The target is acylphosphatase from the Rhizobium/Agrobacterium group.

Target sequence: MQAQREIMVIHGRFDPAPFLAWIVRHARKLGLHNEIAHASGDRIELRTEGPDELLSALEMACLLGPIEAWIDTIDRNLVHEHACDPCSPAFSPPPKNAP

Starting minibinder sequence: MSLSKRVERLAERLVEFVERFARFFKRARSEDYIEILAAIESHLNKLREFRRRIRETEGDEEEARKMYRELKIMGWEFFDRFIDKLAKLQ

Computed backbone of the complex, before any changes:
């Protein structure tokens, strides 16, 4: 129930475009907020928010990745910054699960 | 760490994840939980057999690369089938 804000850092070797699409698709199906902070062929940084169990499911999906991706590690770090405001428009997208 | 060991550890993480999901679903005791648990157990059996197979590829990097892709497909099949149910357990 209680949402956590985390930065996920994915290290490996991949094509960032299809991997980002993979991440967005899975985050959407899980109902998670997801924002790409960095993307290259060896590192993707995500700002994510949601319940820990769903964030763990997203982590598992990213560890698998699309077919051509090679994943070395994923680091999850709790966001603790005074400058981070949950009311920011970039942070609070509407949930997909409207009735 | 060798490629086969890395693939084996990923399979272990996937097994543990699926087992945790099964426990959540069993505790919910829905009318359909027996059929859904049977499907989850089928996936677990495939993953456990995969772990046995990957240990046999030690030293064969080409086969381990093929099995890495196989493991991804097995994990994708689980998510495709059960991701909606996982999202609703919250």

The structures and outcomes that follow are predictions from a structural model, and none has been verified by experiment.

We begin with three changes to the binder's third helix: tyrosine in place of Trp76, glutamate in place of Asp80 and leucine in place of Ala87. This design is predicted to bind more avidly than the starting one, and it becomes the current lead. Like the tryptophan, Tyr76 lies against the target's Trp22 and Ile67 and hydrogen-bonds to the Gly65 backbone, but it adds a backbone bond to Ile67. Leu87 extends the contact with the target's Leu30 to Leu54, while Glu80 only grazes Lys29. Better hydrogen bonding and more buried nonpolar surface may both contribute.

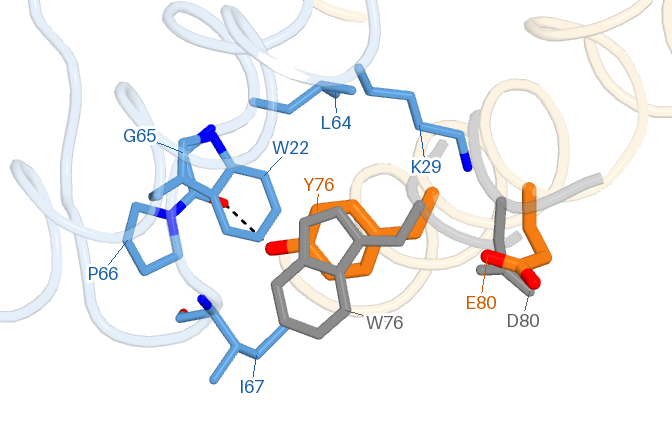
Tyrosine in place of Trp76 and glutamate in place of Asp80, near the target's Trp22, Lys29 and Leu64 to Ile67, with old side chains gray, new ones orange and target residues blue. The close-ups each come from a single predicted structure, whose polar contacts are dashed; the text goes by what most predictions agree on, which may be fewer bonds.

Next come valine in place of Leu10, aspartate in place of Phe17 and arginine in place of Tyr68. The set is predicted to be affinity-neutral, so the current lead stands. Arg68 still rests on the target's Trp70, and its backbone hydrogen bond goes to Ala69 instead of Ile71. Val10 loses most of its packing, and Asp17 brings a negative charge near the target's Glu59. New contacts from the binder's Arg13 and Leu14 may compensate.

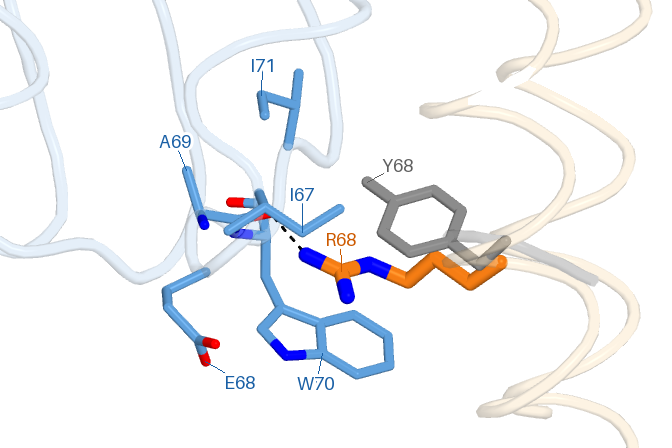
Arginine in place of Tyr68, beside the target's Ile67 to Ile71.

Now the binder gets lysine in place of Arg6 and leucine in place of Phe79. The expected result is no net effect on binding. Lys6 preserves the salt bridge to the target's Asp72 and also leans on Trp70. Phe79 spans the target's His26, Ala57, Met60, Ala61 and Leu64, whereas leucine keeps only Ala61, a loss with surprisingly little apparent cost.

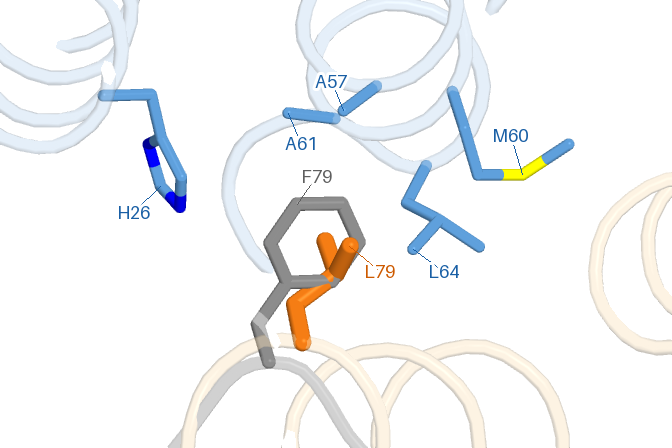
Leucine in place of Phe79, facing the target's His26, Ala57, Met60, Ala61 and Leu64.

With isoleucine in place of Phe17 and proline in place of Phe78, modelled binding moves upward, and this design becomes the current lead. In the first helix, Phe17 sits on the target's Ala57 and Met60; isoleucine covers Ser56, Glu59 and Met60. The binder's Leu14 also gains the target's Leu63 and Leu64, so the helix may settle more snugly. Position 78 has no lasting target contact either way. Proline usually strains a helix, and its part cannot be separated here.

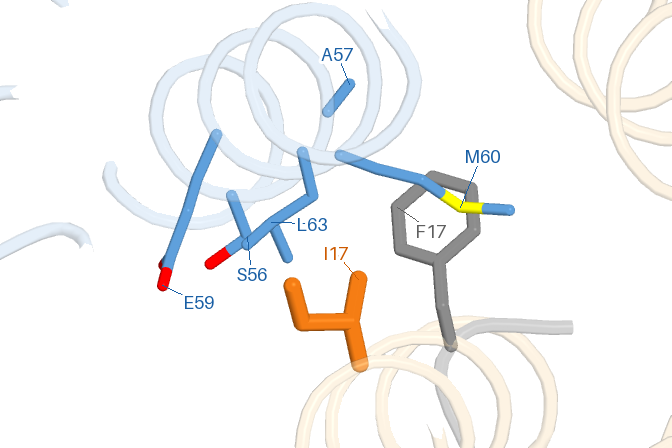
Isoleucine in place of Phe17, near the target's Ser56, Ala57, Glu59 and Met60.

Take lysine in place of Arg6, this time with aspartate in place of Ser42. The design is expected to bind about as well as the current lead. Either positive side chain pairs with the target's Asp72, and position 42, in the second helix, stays off the interface. Charge seems to be enough at position 6.

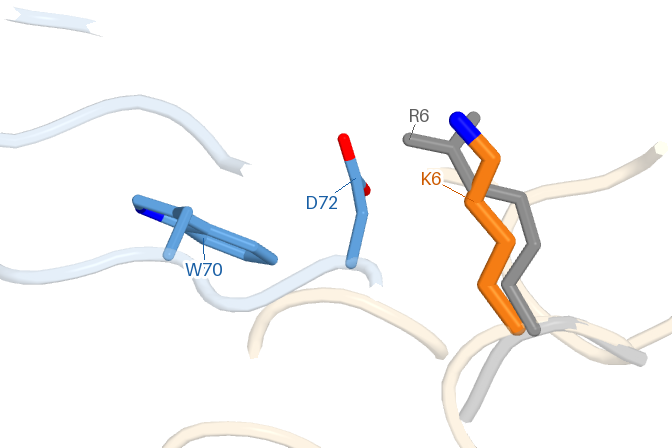
Lysine in place of Arg6, by the target's Trp70 and Asp72.

Here we have glycine in place of Arg13 and tyrosine in place of Phe25. The pair is predicted to be strongly affinity-reducing. Arg13 forms a salt bridge with the target's Glu59 and packs against Leu63. Glycine has no side chain for either job, and it tends to loosen helices. Position 25 has no settled contact with the target, so suspicion falls on the glycine.

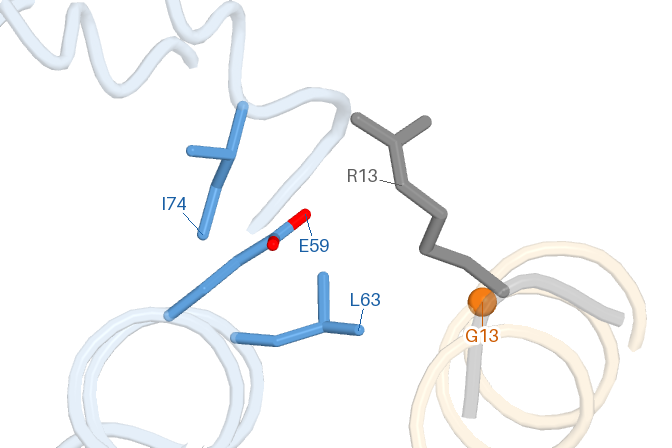
Glycine in place of Arg13, opposite the target's Glu59, Leu63 and Ile74.

Glycine in place of Arg13 now comes with histidine in place of Phe24. What follows for predicted binding is impairment. His24 keeps the ring's contact with the target's Glu53 and adds a hydrogen bond to it, but the bridge to Glu59 is gone again. The drop is smaller than before, perhaps because of that new bond, and the shared glycine points to a real role for Arg13.

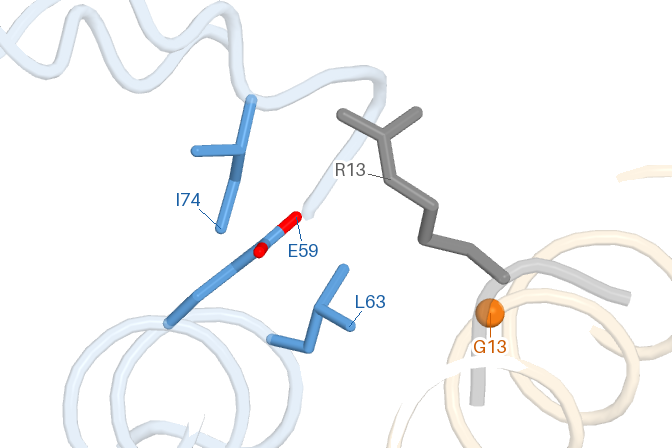
Glycine in place of Arg13, with the target's Glu59, Leu63 and Ile74.

After phenylalanine in place of Leu10, tyrosine in place of Phe25 and glutamine in place of Ile73, computed binding moves downward. Position 10 switches from the target's Ile71 to Leu63, and the binder's Leu14 loses the target's Leu64. Gln73 still touches the target's Ile67, though with a more polar side chain, and Tyr25 stays off the interface. The bulky ring at position 10 may disturb the packing, but the contacts do not single out a cause.

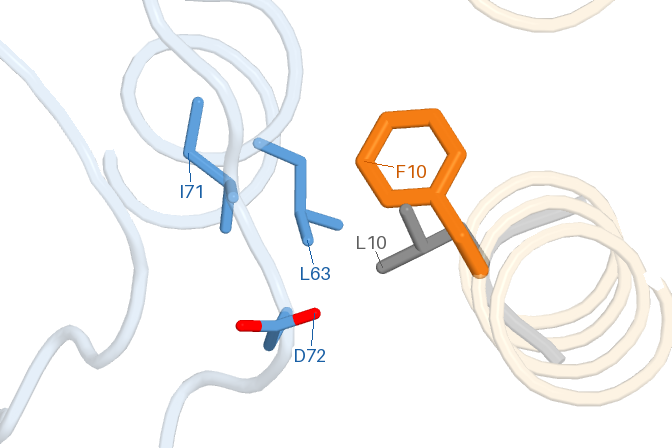
Phenylalanine in place of Leu10, near the target's Leu63, Ile71 and Asp72.

Consider valine in place of Glu49 and valine in place of Tyr68. This design is predicted to bind far less avidly than the current lead. Val68 still meets the target's Trp70 but cannot hydrogen-bond to the Ile71 backbone, and the binder's Lys72 loses its backbone bond to Ile67. Since arginine was tolerated at position 68, a long hydrogen-bond donor may be what counts. Position 49 is off the interface, though an effect on the fold remains possible.

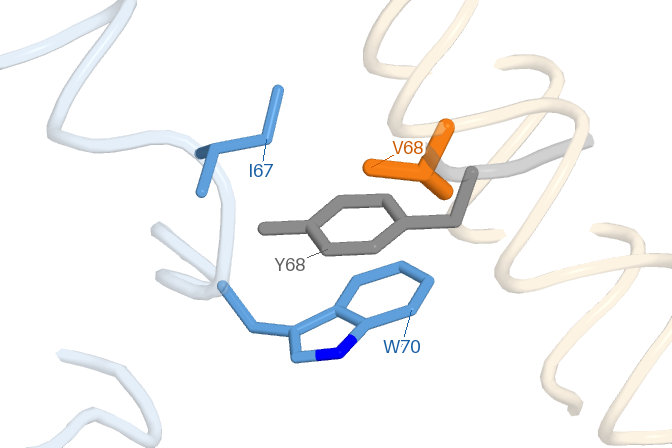
Valine in place of Tyr68, by the target's Ile67 and Trp70, with the old binder laid onto the new pose.

Then comes leucine in place of both the binder's Ala64 and Phe79. The model rates this as affinity-neutral. Position 64 makes no regular target contact. Leu79 holds the target's Met60, Ala61 and Leu64 while giving up His26 and Ala57, and the binder's Phe82 now reaches Met60. A smaller nonpolar residue appears adequate here.

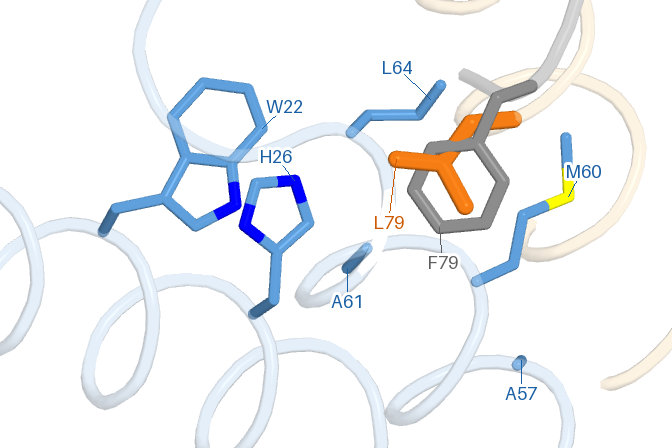
Leucine in place of Phe79, among the target's Trp22, His26, Ala57, Met60, Ala61 and Leu64.

The binder now receives leucine in place of Phe79 and alanine in place of Glu80. The predicted consequence is impaired binding. In the current lead, Glu80 hydrogen-bonds to the target's His26 and forms a salt bridge with Lys29. Alanine does neither, and the binder's Asp84 loses its own bridge to Lys29. Leu79 again covers less of the target, but it was tolerated twice, making the lost polar contacts the likelier cause.

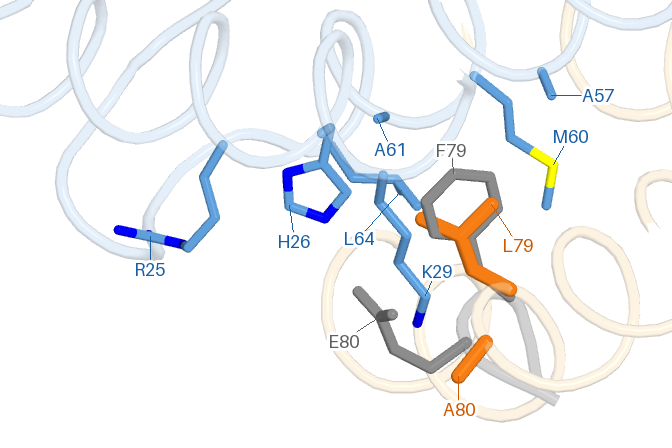
Leucine in place of Phe79 and alanine in place of Glu80, near the target's His26, Lys29, Met60 and Ala61.

With leucine in place of Phe21 and methionine in place of Phe79, modelled binding moves neither up nor down. Leu21 largely gives up the ring's packing on the target's Ser56 and Ala57. Flexible Met79 keeps most of the phenylalanine's partners, trading the target's Ala57 for Trp22. That suggests position 79 needs nonpolar bulk more than an aromatic ring.

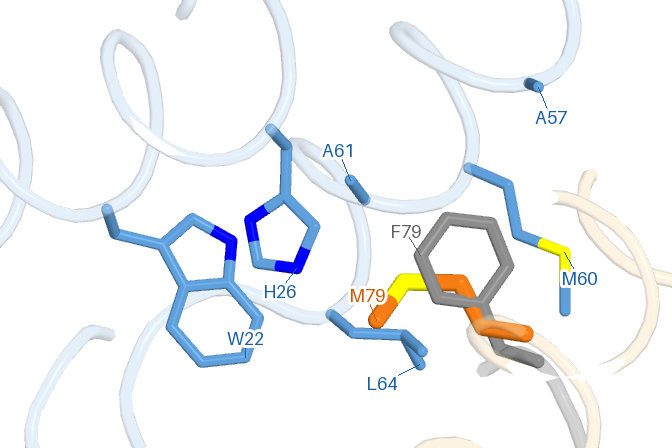
Methionine in place of Phe79, among the target's Trp22, His26, Met60, Ala61 and Leu64.

Now take aspartate in place of Val18, tyrosine in place of Phe24 and glutamate in place of Tyr76. This design is expected to bind much less avidly than the current lead. Glu76 loses the packing on the target's Trp22 and Leu64 and the backbone bonds to Gly65 and Ile67. Asp18 scarcely reaches the target's Met60, where valine packed, while Tyr24 stays on Glu53. Two negative charges now face largely nonpolar surface, where shedding their water is probably costly.

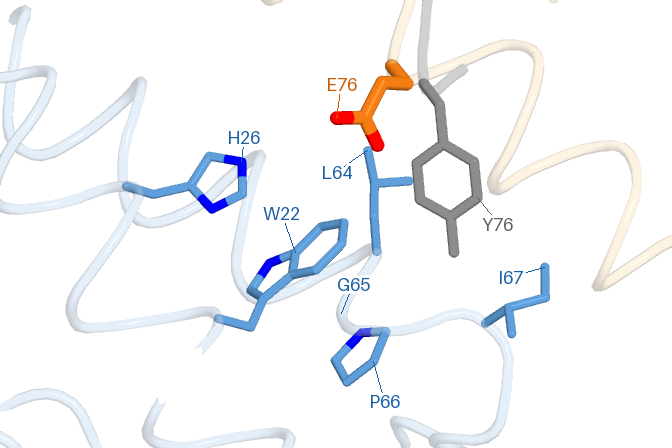
Glutamate in place of Tyr76, near the target's Trp22, His26 and Leu64 to Ile67.

Next are aspartate in place of Leu14 and asparagine in place of Lys72. Together they are predicted to be sharply affinity-reducing. Leu14 covers the target's Met60, Leu63 and Leu64, a greasy patch ill suited to aspartate. Lys72 hydrogen-bonds to the target's backbone at Leu64, Pro66, Ile67 and Ala69, while the shorter asparagine merely rests on Ile67. The binder shifts on the target, and either loss could be responsible.

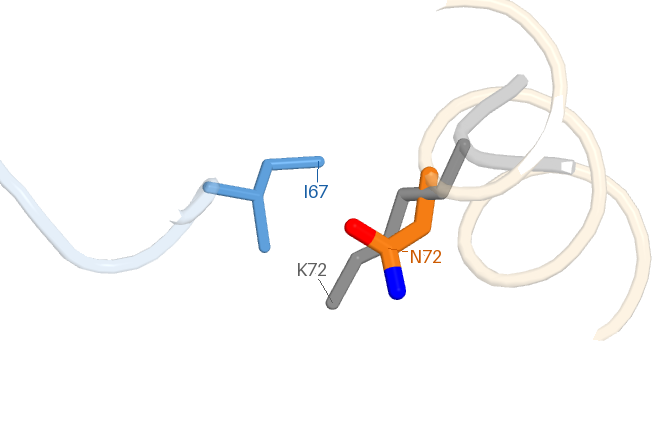
Asparagine in place of Lys72, by the target's Ile67, with the old binder laid onto the new pose.

The binder is changed by methionine in place of Leu3 and isoleucine in place of Leu87. No net effect on binding is expected. Met3 still lies on the target's Trp70, and Ile87 still lies on Lys29 and Leu30. Both ends of the interface seem to accept similar nonpolar side chains.

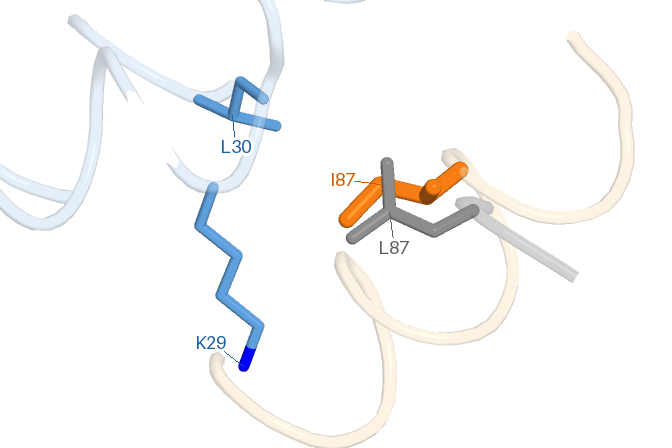
Isoleucine in place of Leu87, against the target's Lys29 and Leu30.

After tryptophan in place of Leu14, tyrosine in place of Lys72 and tyrosine in place of Glu80, computed binding moves steeply downward. Trp14 keeps only the target's Met60. Tyr72 packs against the target's Trp22, His26 and Leu64 but makes none of the lysine's backbone bonds. Tyr80 retains the bond to the target's His26 and trades the Lys29 salt bridge for packing. Large rings apparently cannot make up for the lost fit, though positions 14 and 72 have again changed together.

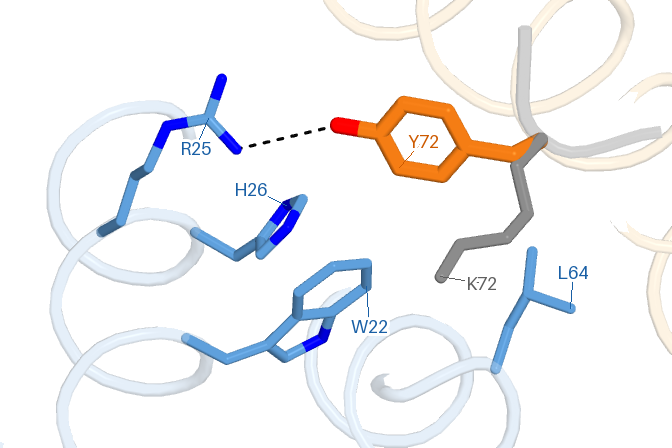
Tyrosine in place of Lys72, near the target's Trp22, Arg25, His26 and Leu64.

Here are lysine in place of Arg13, glutamate in place of Arg20 and threonine in place of Leu86. The design is predicted to bind less avidly than the current lead. Lys13 keeps both target partners, Glu59 and Leu63, and position 86 only brushes the target either way. Glu20 still hydrogen-bonds to the target's Ser56 but loses the salt bridge to Asp52. Bringing a negative charge toward that aspartate is a plausible cause.

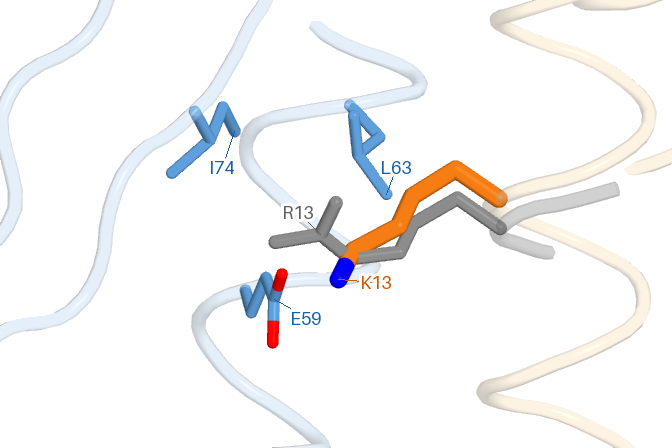
Lysine in place of Arg13, opposite the target's Glu59, Leu63 and Ile74.

We turn to tyrosine in place of Leu3, alanine in place of Arg20 and asparagine in place of Leu87. The model finds this set affinity-reducing. Tyr3 leaves the target's Trp70, and Ala20 loses Asp52 and Ser56. Asn87 exchanges packing on the target's Lys29 and Leu30 for a hydrogen bond to the Lys29 backbone. Any of these losses might contribute.

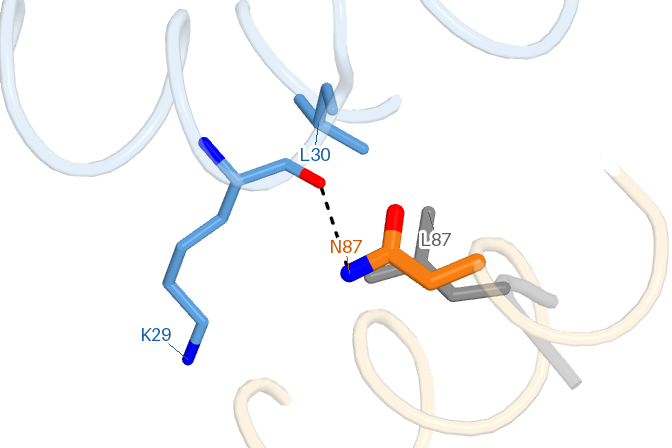
Asparagine in place of Leu87, beside the target's Lys29 and Leu30.

Now the binder takes asparagine in place of Arg20 and glutamine in place of Glu80. The prediction is no net effect on binding. Gln80 hydrogen-bonds to the target's His26 and Lys29, so charge seems optional there. Asn20 has no lasting target contact, which suggests the Asp52 bridge is dispensable, perhaps because Arg20 also sits near the target's positive Arg76. The two previous drops therefore probably involve more than losing that bridge.

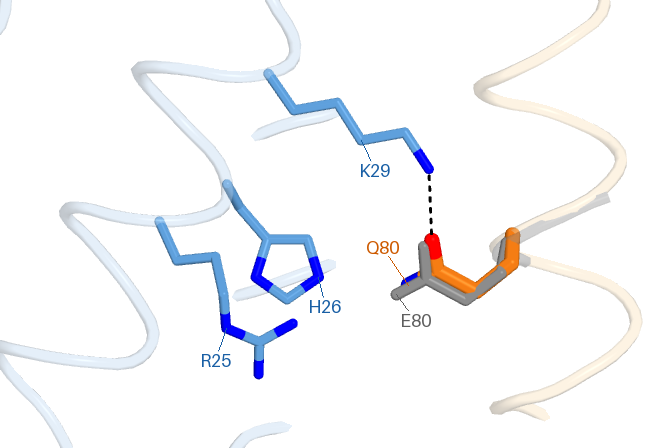
Glutamine in place of Glu80, near the target's Arg25, His26 and Lys29.

The best design overall is the fourth, which carries Ile17, Tyr76, Pro78, Glu80 and Leu87. Its interface is modelled with confidence, and it is predicted to bind far better than the starting design.

Final sequence: MSLSKRVERLAERLVEIVERFARFFKRARSEDYIEILAAIESHLNKLREFRRRIRETEGDEEEARKMYRELKIMGYEPFERFIDKLLKLQ

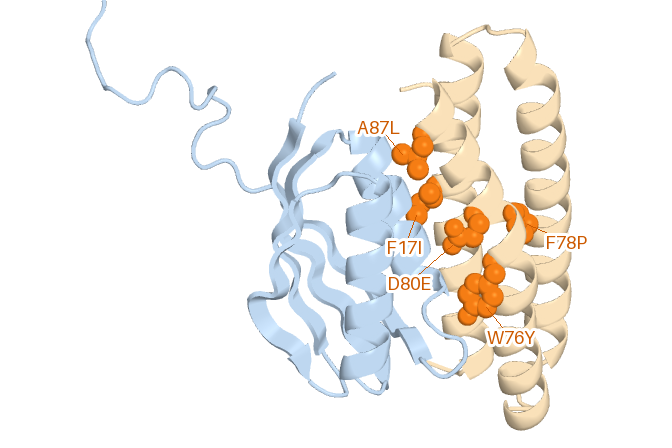
The whole final complex, with the target pale blue, the binder pale orange and side chains that differ from the start as orange spheres.

So what does this target want? The predictions favor a nonpolar center over the target's Met60, Leu63 and Leu64, supplied by the binder's Leu14, Ile17 and Val18, with phenylalanine, leucine or methionine at position 79. They favor hydrogen bonds to the target's backbone from Leu64 to Ile71, donated by the binder's Lys72, Tyr76 and a tyrosine or arginine at 68.

Around that center, they favor a positive residue at binder position 6 for the target's Asp72, arginine at 13 for Glu59, and glutamate or glutamine at 80 for His26 and Lys29. Medium-sized nonpolar residues at binder positions 3 and 87 suit the target's Trp70 and Leu30.

The changes came in groups, so individual blame is inferred. Still, the predictions argue against glycine at 13, acidic residues at 14, 18, 20 or 76, large rings at 10 or 14, valine at 68, alanine at 80, and giving up the lysine at 72.